The target is a CopC domain-containing protein from the Terrabacteria group.

Target sequence: MWLGLTPPAGAHAFLSGSDPAPEAVLDDLPGAVRLSFSEPVEVNASLFKVYPLAADDDLLRLKAAAGQLVSRVLRQRGDEDQRADAGVAADRGASSEIQILLKEGLAPGPYVVMWRVLSVDTHVTEGFFVFIVQPAGEE

Starting antibody Fv, with each chain numbered sequentially: VH: EVQLQQSGAELVKPGASVKLSCTASGFTITDHFIHWVKQRPEQGLEWIGRIHLELDYIKYDPKFQGKATITADTSSNSAYLQLSSLTSEDTAVYYCSRTGDTFSLKYWGQGTLVTVSA VL: DIQMTQSPSSLSASLGGKVTITCKASQDIRRSLAWYQHKPGKGPRLLIHYASSLEPGIPSRFSGSGSGRDYSFSISNLEPEDIATYYCLQLRGVSTFGGGTKLEIK

A model of the two together, with the target as the first chain:
């Protein structure tokens, strides 16, 4: 039970905070996505990606599309040109704080942040969330 | 059934190297953590390191950096421990172990005795 | 790296009695600790995982507890087959065994 309970089985690393927050609606593209995990993660054995999503006004369809995309691309190699991120800011050890750099010139619209992380206790966890950047000129 | 079969006993001279094997059956070795553990009589158990090929992960106890090299090979479904520049301190039984679902070392090979003697 | 201090190094106890073994970590290990039984000529046997969870097939007279840096392992109703050396193993980062506790039954 996560209502005041630590992870019940093993020392899994789960998302404990982020900027942007999950499902945030932003006026401007951030330069980076910051993730905080409940346990340190082994950066070199972990995956972090940001991808653009096709626009959709229905949040439930958007999250479903994000989940399907994550299933296809999270472990895909050689996808640098399709990603919105430019990789993780330089860290080569275990850290509970991760900064994912975003590419310049990204379009407004929805994005998915996704990860597969290895905790220092050797547990693997995966997750994702979406955030939305509003088009400029819509007032 | 999960099993780990280790290579046979080794008698080697000081200064040489030896490579021990640990072959998996009942599972694919690249999908799991494989650990190596040293057991000297009267001196207890020492953790050497672990490998997970799919995650591109290797970690060693600093005491074994330069002494031990852990590798694994998908085609043979095996993990390996190479020990270099052998001395009498390397005389021990060496175990490989796979983690269980709870990520503790649950499945163990039978051990390989390495004897370093002039 | 995390140091594990296991106490005592040896124990002698009577059949039917109870023994307790402790491990203290140099820093918080978040219950990422297992207990093993080791008998000569055999590989180690996992007894307890995640500080307190009994492995399937292990008798309930074995138990573990603790959190943070301080962990305990107990055997109640001691039987002759419990003669062995017992180890804790912490599993965060560079894993570390405790020094071991040799149990004899008189």
């Amino acid at each position: 039970m996560w209502l005041g309970l630590t992870p019940p089985a093993g020392a899994h690393a789960f998302l404990s905070g982020s900027d942007p927050a999950p499902e945030a609606v932003l006026d401007d593209l951030p330069g980076a996505v910051r993730l905080s995990f409940s346990e340190p993660v082994e950066v070199n054995a972990s995956l972090f990606k940001v991808y653009p999503l096709a626009a959709d006004d229905d949040l439930l369809r958007l999250k479903a599309a994000a989940g399907q995309l994550v299933s296809r691309v999270l472990r895909q190699r050689g996808d640098e040109d399709q990603r919105a991120d430019a990789g993780v800011a330089a860290d080569r050890g275990a850290s509970s704080e991760i900064q994912i750099l975003l590419k310049e010139g990204l379009a407004p619209g929805p994005y998915v942040v996704m990860w597969r992380v290895l905790s220092v206790d050797t547990h693997v966890t995966e997750g994702f969330f979406v955030f939305i950047v509003q088009p400029a000129g819509e007032e | 059934e999960v099993q780990l079969q280790q290579s046979g006993a080794e008698l080697v001279k000081p200064g040489a190297s030896v490579k021990l094997s640990c072959t998996a059956s009942g599972f694919t070795i690249t999908d799991h953590f494989i650990h190596w553990v040293k057991q000297r009589p009267e001196q207890g158990l020492e953790w050497i390191g672990r490998i997970h090929l799919e995650l591109d992960y290797i970690k060693y106890d600093p005491k074994f950096q330069g002494k031990a090299t852990i590798t694994a090979d998908t085609s043979s479904n095996s993990a390996y421990l190479q020990l270099s520049s052998l001395t009498s301190e390397d005389t021990a039984v060496y175990y490989c172990s796979r983690t269980g679902d709870t990520f503790s070392l649950k499945y163990w090979g039978q051990g390989t005795l390495v004897t370093v003697s002039a | 790296d995390i140091q594990m201090t296991q106490s005592p190094s040896s124990l002698s106890a009577s059949l039917g009695g109870k023994v307790t073994i402790t491990c203290k970590a140099s820093q918080d290990i978040r219950r990422s600790l297992a207990w093993y039984q080791h008998k000569p000529g055999k590989g180690p046997r996992l007894l307890i995982h995640y500080a307190s969870s009994l492995e399937p097939g292990i008798p309930s007279r074995f138990s573990g507890s603790g959190s943070g840096r301080d962990y305990s392992f107990s055997i109640s109703n001691l039987e002759p087959e419990d003669i062995a050396t017992y180890y804790c193993l912490q599993l965060r980062g560079v894993s570390t065994f405790g020094g071991g506790t040799k149990l004899e039954i008189k």

All structures and binding changes described here are computational predictions, with no measurement to confirm them.

## Variant 1: heavy Y57H/D101S

Combining Y57H in CDR-H2 with D101S in CDR-H3 is predicted to diminish binding sharply relative to the starting baseline. Heavy Tyr57 originally rests against target Glu42, Ala45 and Leu118, while heavy Asp101 has no consistent partner. The variant cannot be placed reliably on the target, so its contacts cannot show which substitution is responsible. Neither is kept.

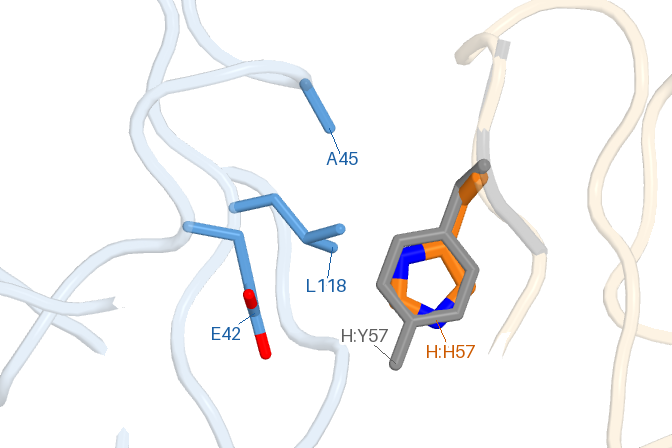
Heavy Y57H is overlaid on the baseline pose, with the old side chain in gray, the new one in orange, and target Glu42, Ala45 and Leu118 in blue. In every panel, a dashed line is a polar contact in that particular model; a bond that most other predictions lack is treated as absent in the text.

## Variant 2: heavy Y57H, light R30H

Pairing heavy Y57H with R30H in CDR-L1 is predicted to diminish binding, so the baseline stays. Heavy His57 reaches the same target residues as the tyrosine did. Light Arg30, however, gives up a salt bridge with target Glu39, which the shorter, mostly neutral histidine only grazes. The lost charge pair is a plausible cause, though the two substitutions are not separated.

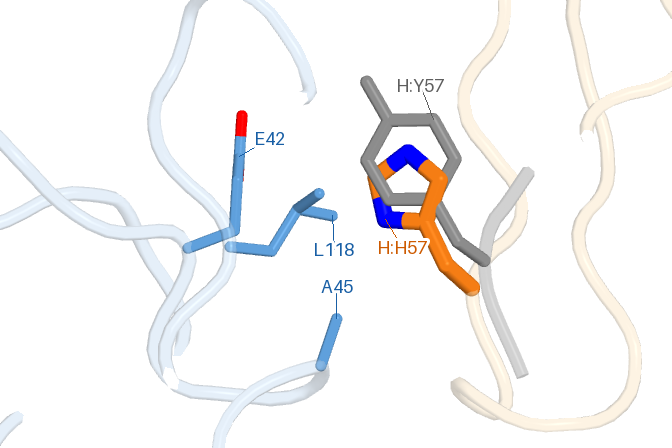
Heavy Y57H is shown with target Glu42, Ala45 and Leu118.

## Variant 3: heavy F103K, light L91N

Together, F103K in CDR-H3 and L91N in CDR-L3 are predicted to boost binding. Heavy Phe103 lay against target His123, and the flexible lysine extends that contact to Thr122. Light Leu91 only brushed target Val120 and Asp121, whereas asparagine hydrogen-bonds to the Asp121 backbone and to Thr122.

This polar stretch of the target seems to suit an amide better than a hydrocarbon, although the credit belongs to the pair. Both substitutions enter the baseline.

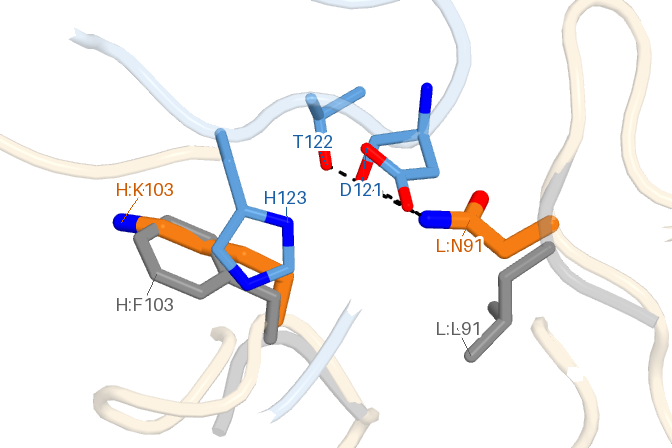
Heavy F103K and light L91N appear beside target Asp121, Thr122 and His123.

## Variant 4: heavy K59I/K103T

K59I/K103T, spanning CDR-H2 and CDR-H3, is predicted to diminish binding and is dropped. Heavy Lys59 formed a salt bridge with target Glu42, and the uncharged isoleucine finds no lasting contact. Heavy Thr103 still meets target Thr122 and His123, while heavy Leu55 loses touch with target Val124. Removing the partner of an acidic residue probably contributes, but neither substitution is tested alone.

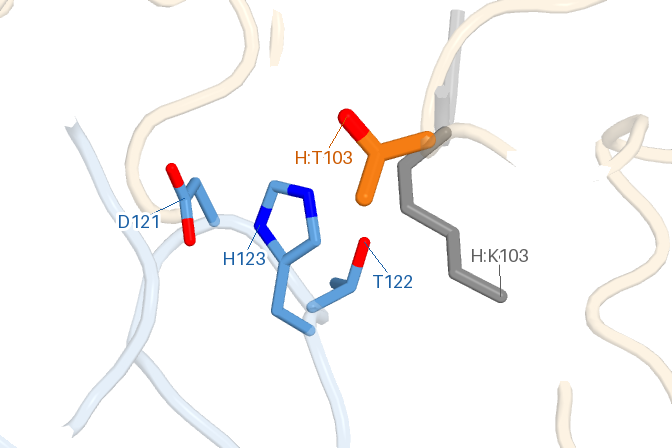
Heavy K103T is drawn with target Asp121, Thr122 and His123.

## Variant 5: heavy L55V, light Y50S

With L55V in CDR-H2 and Y50S in CDR-L2, binding is predicted to diminish greatly. In the baseline, heavy Leu55 sits against target strand residues Arg116, Leu118 and Val124, and light Tyr50 skims target Gly10 and Ala11. Valine may be too short to cover that strand surface, but the variant has no dependable pose to check this against. Both substitutions are discarded.

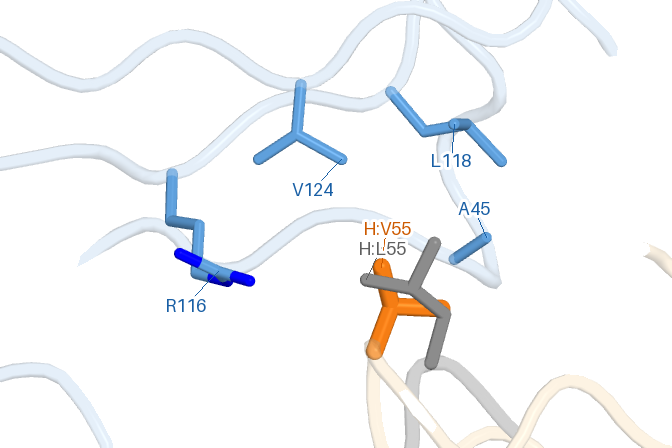
Heavy L55V is shown near target Ala45, Arg116, Leu118 and Val124.

## Variant 6: heavy F33K

On its own, F33K in CDR-H1 is predicted to diminish binding severely. Heavy Phe33 covers target Leu118 and Thr122, and with lysine there the modelled complex becomes uncertain. A likely reason is that a flat, nonpolar ring gives way to a charge that is costly to bury beside a leucine. The baseline keeps phenylalanine.

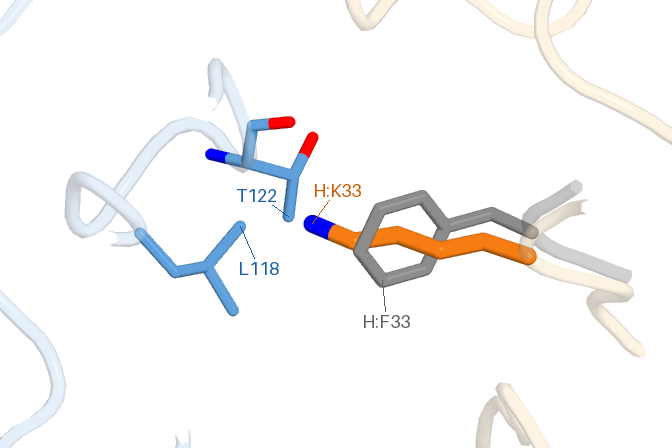
Heavy F33K is superimposed on the baseline pose beside target Leu118 and Thr122.

## Variant 7: light S32H

The CDR-L1 substitution S32H is predicted to diminish binding and is left out. Light Ser32 hardly reaches target Asp121, while histidine hydrogen-bonds to it and presses against both it and Ala11. Light Arg30 also gains packing against target Glu39. These added contacts do not explain the result, a reminder that a busier interface need not be a better one.

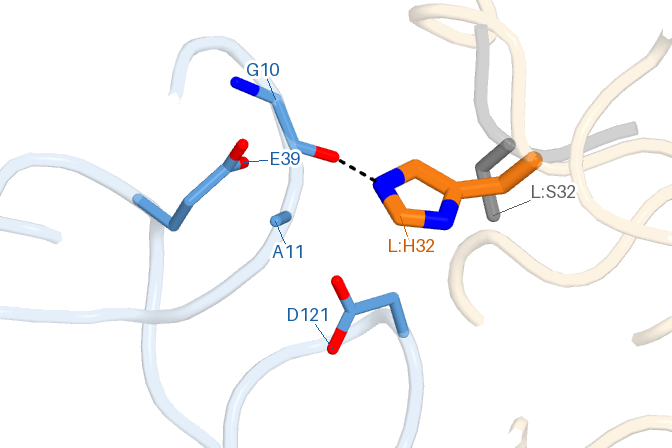
Light S32H appears with target Gly10, Ala11, Glu39 and Asp121.

## Variant 8: light R92Y

In CDR-L3, R92Y is predicted to boost binding, and it joins the baseline. Light Arg92 formed a salt bridge with target Glu39, whereas tyrosine lies against target Val120. Elsewhere, heavy Thr102 gains a backbone hydrogen bond to target His123. Covering a nonpolar loop residue with a ring may be worth more than the salt bridge, perhaps because light Arg30 is already available to pair with that glutamate.

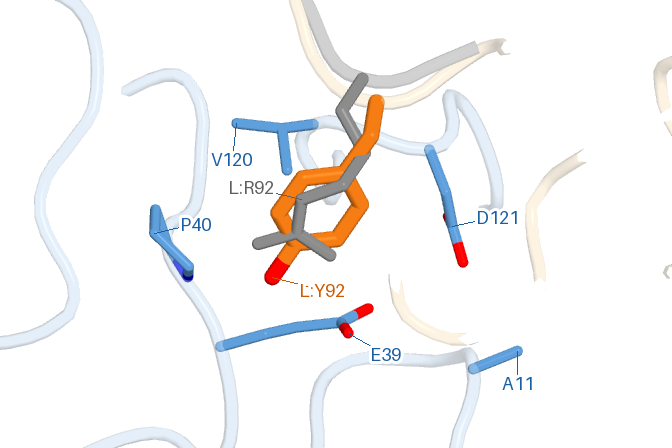
Light R92Y is shown among target Ala11, Glu39, Pro40, Val120 and Asp121.

## Variant 9: heavy T102S

Predicted binding is essentially unchanged by T102S in CDR-H3, so threonine stays. Serine, which lacks threonine's methyl group, loses the backbone hydrogen bond to target His123 and makes only glancing contact. Meanwhile, light Tyr92 picks up contact with target Glu39. The changes may offset each other, or the hydrogen bond may matter little.

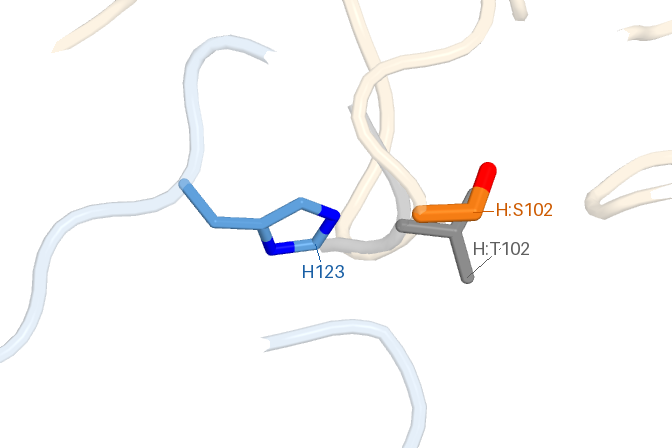
Heavy T102S is drawn next to target His123.

## Variant 10: heavy Y57H, light N91Q

Heavy Y57H combined with N91Q in CDR-L3 is predicted to diminish binding. Heavy His57 again retains the tyrosine's neighbors. Light Gln91 loses the asparagine's hydrogen bonds to target Asp121 and Thr122, and merely brushes Val120 and Asp121. A new salt bridge between heavy Arg50 and target Glu42 apparently fails to compensate.

Glutamine's extra methylene may put the amide out of position, though the histidine could also carry a cost. The baseline is unchanged.

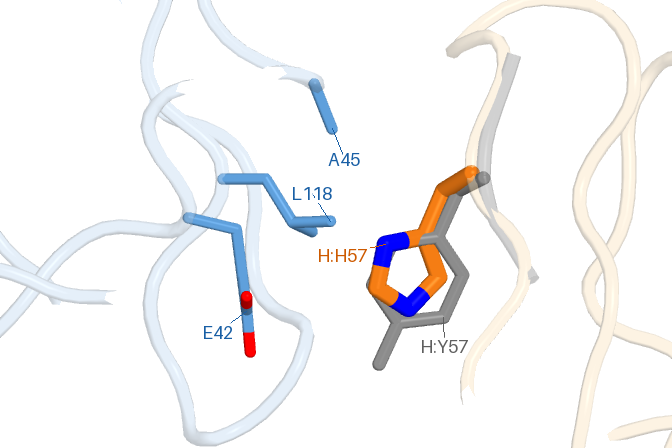
Heavy Y57H appears alongside target Glu42, Ala45 and Leu118.

## Variant 11: heavy D101S

Taken alone, D101S in CDR-H3 is predicted to diminish binding and is not adopted. Both aspartate and serine make only marginal contact with target His123, but neighboring heavy Thr102 loses its backbone hydrogen bond to that residue. Variant 9 lost the same bond without penalty, so the contacts leave this outcome largely unexplained. Heavy Asp101 may help shape its own loop.

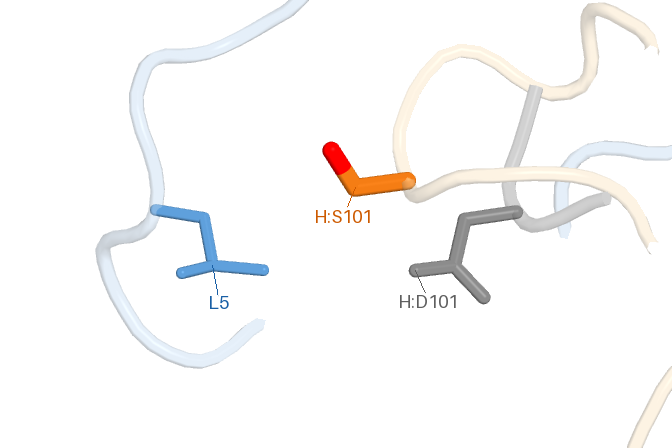
Heavy D101S is shown with target Leu5.

## Variant 12: heavy T99Q

T99Q in CDR-H3 is predicted to leave binding about where it was. Heavy Thr99 has no persistent target contact, and the longer glutamine reaches far enough to hydrogen-bond to target Thr122. The backbone bond from heavy Thr102 to target His123 disappears, however, suggesting a roughly even trade. The baseline retains threonine.

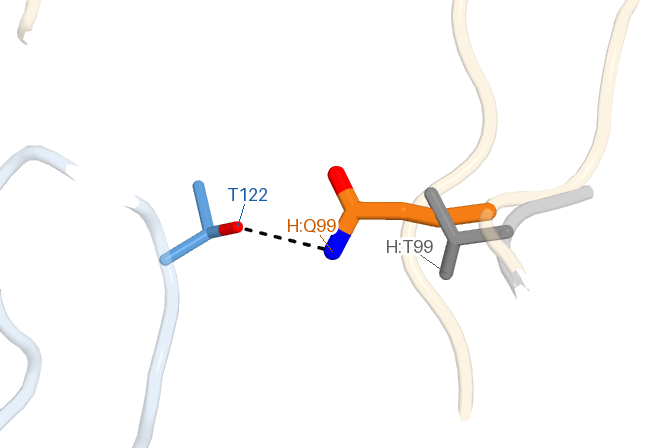
Heavy T99Q is drawn beside target Thr122.

## Variant 13: heavy E54Y/L55W

The adjacent CDR-H2 substitutions E54Y/L55W are predicted to diminish binding by a wide margin. In the baseline, heavy Glu54 forms a salt bridge with target Arg116, and heavy Leu55 leans on target Leu118. No trustworthy arrangement emerges for the variant. Losing the negative charge, crowding the target's strands with large rings, or both could be responsible, and neither substitution is carried forward.

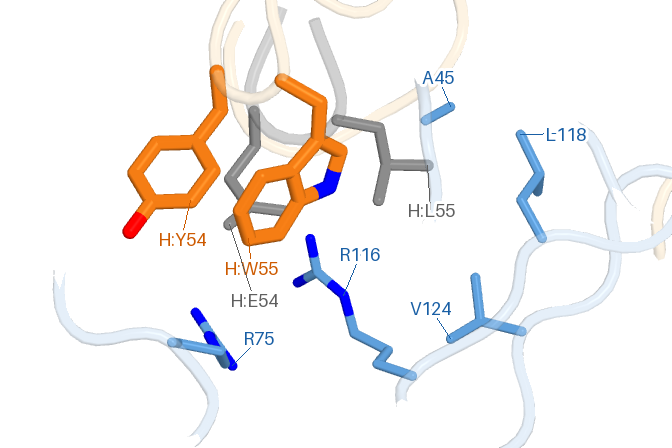
Heavy E54Y/L55W is laid over the baseline pose with target Ala45, Arg75, Arg116, Leu118 and Val124.

## Variant 14: heavy F33M, light N91P

Binding is predicted to diminish steeply when F33M in CDR-H1 accompanies N91P in CDR-L3, and the baseline stands. Heavy Phe33 contacted target Leu118 and Thr122, while light Asn91 hydrogen-bonded to target Asp121 and Thr122. The variant's placement is too uncertain to assign new contacts. Methionine lacks the flat ring, and proline removes the side-chain amide while constraining the backbone, so either could contribute.

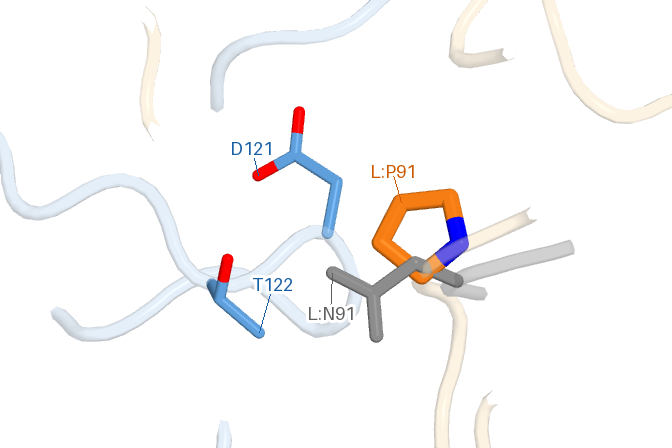
Light N91P appears with target Asp121 and Thr122.

## Variant 15: heavy G100S/T102E

G100S/T102E in CDR-H3 is predicted to boost binding and becomes the baseline. Heavy position 100 has no consistent target contact as either glycine or serine, and heavy Glu102 keeps the backbone hydrogen bond that threonine made to target His123. The visible gain lies elsewhere, with light Tyr92 settling against target Glu39.

That contact also appeared in variant 9, so it does not clearly explain the improvement. Replacing glycine might steady the loop, but neither substitution is isolated.

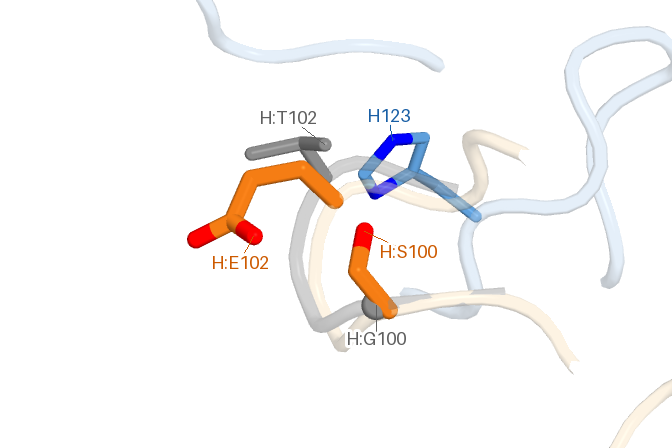
Heavy G100S/T102E is shown near target His123.

## What the predictions favor

The best design overall is variant 15, which carries heavy G100S/T102E/F103K and light L91N/R92Y. Together these are predicted to boost binding greatly over the starting Fv, and the interface is modelled with confidence.

Final sequence: VH: EVQLQQSGAELVKPGASVKLSCTASGFTITDHFIHWVKQRPEQGLEWIGRIHLELDYIKYDPKFQGKATITADTSSNSAYLQLSSLTSEDTAVYYCSRTSDEKSLKYWGQGTLVTVSA VL: DIQMTQSPSSLSASLGGKVTITCKASQDIRRSLAWYQHKPGKGPRLLIHYASSLEPGIPSRFSGSGSGRDYSFSISNLEPEDIATYYCLQNYGVSTFGGGTKLEIK

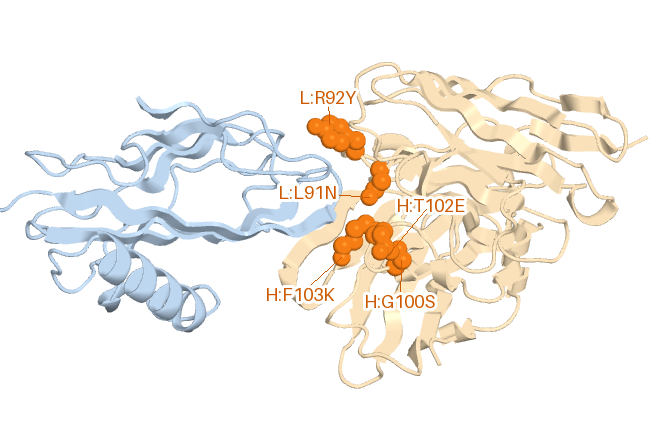
The whole final complex shows the target in pale blue, the binder in pale orange, and side chains that differ from the start as orange spheres.

The predictions favor a binder that grips the target's strands and loop from Arg116 to Val124. Target Leu118 is covered by heavy Phe33, Leu55 and Tyr57, suggesting aromatic rings at heavy 33 and 57 and a medium-sized aliphatic residue at heavy 55. Of these, only Phe33 is tested alone. Target Val120 suits an aromatic at light 92 and shares a backbone hydrogen bond with light Gly93.

The polar stretch from target Asp121 to His123 is best served by a short amide at light 91, with heavy Lys103 alongside. In CDR-H3, the preferred combination keeps Asp101 between Ser100 and Glu102. Complementary charges complete the site: heavy Glu54 with target Arg116, heavy Lys59 with target Glu42, and light Arg30 with target Glu39.

The predictions argue against lysine at heavy 33, serine at heavy 101 and histidine at light 32. On the less direct evidence of paired substitutions, they also discourage resizing heavy Leu55, replacing light Asn91, or giving up those three charge pairs.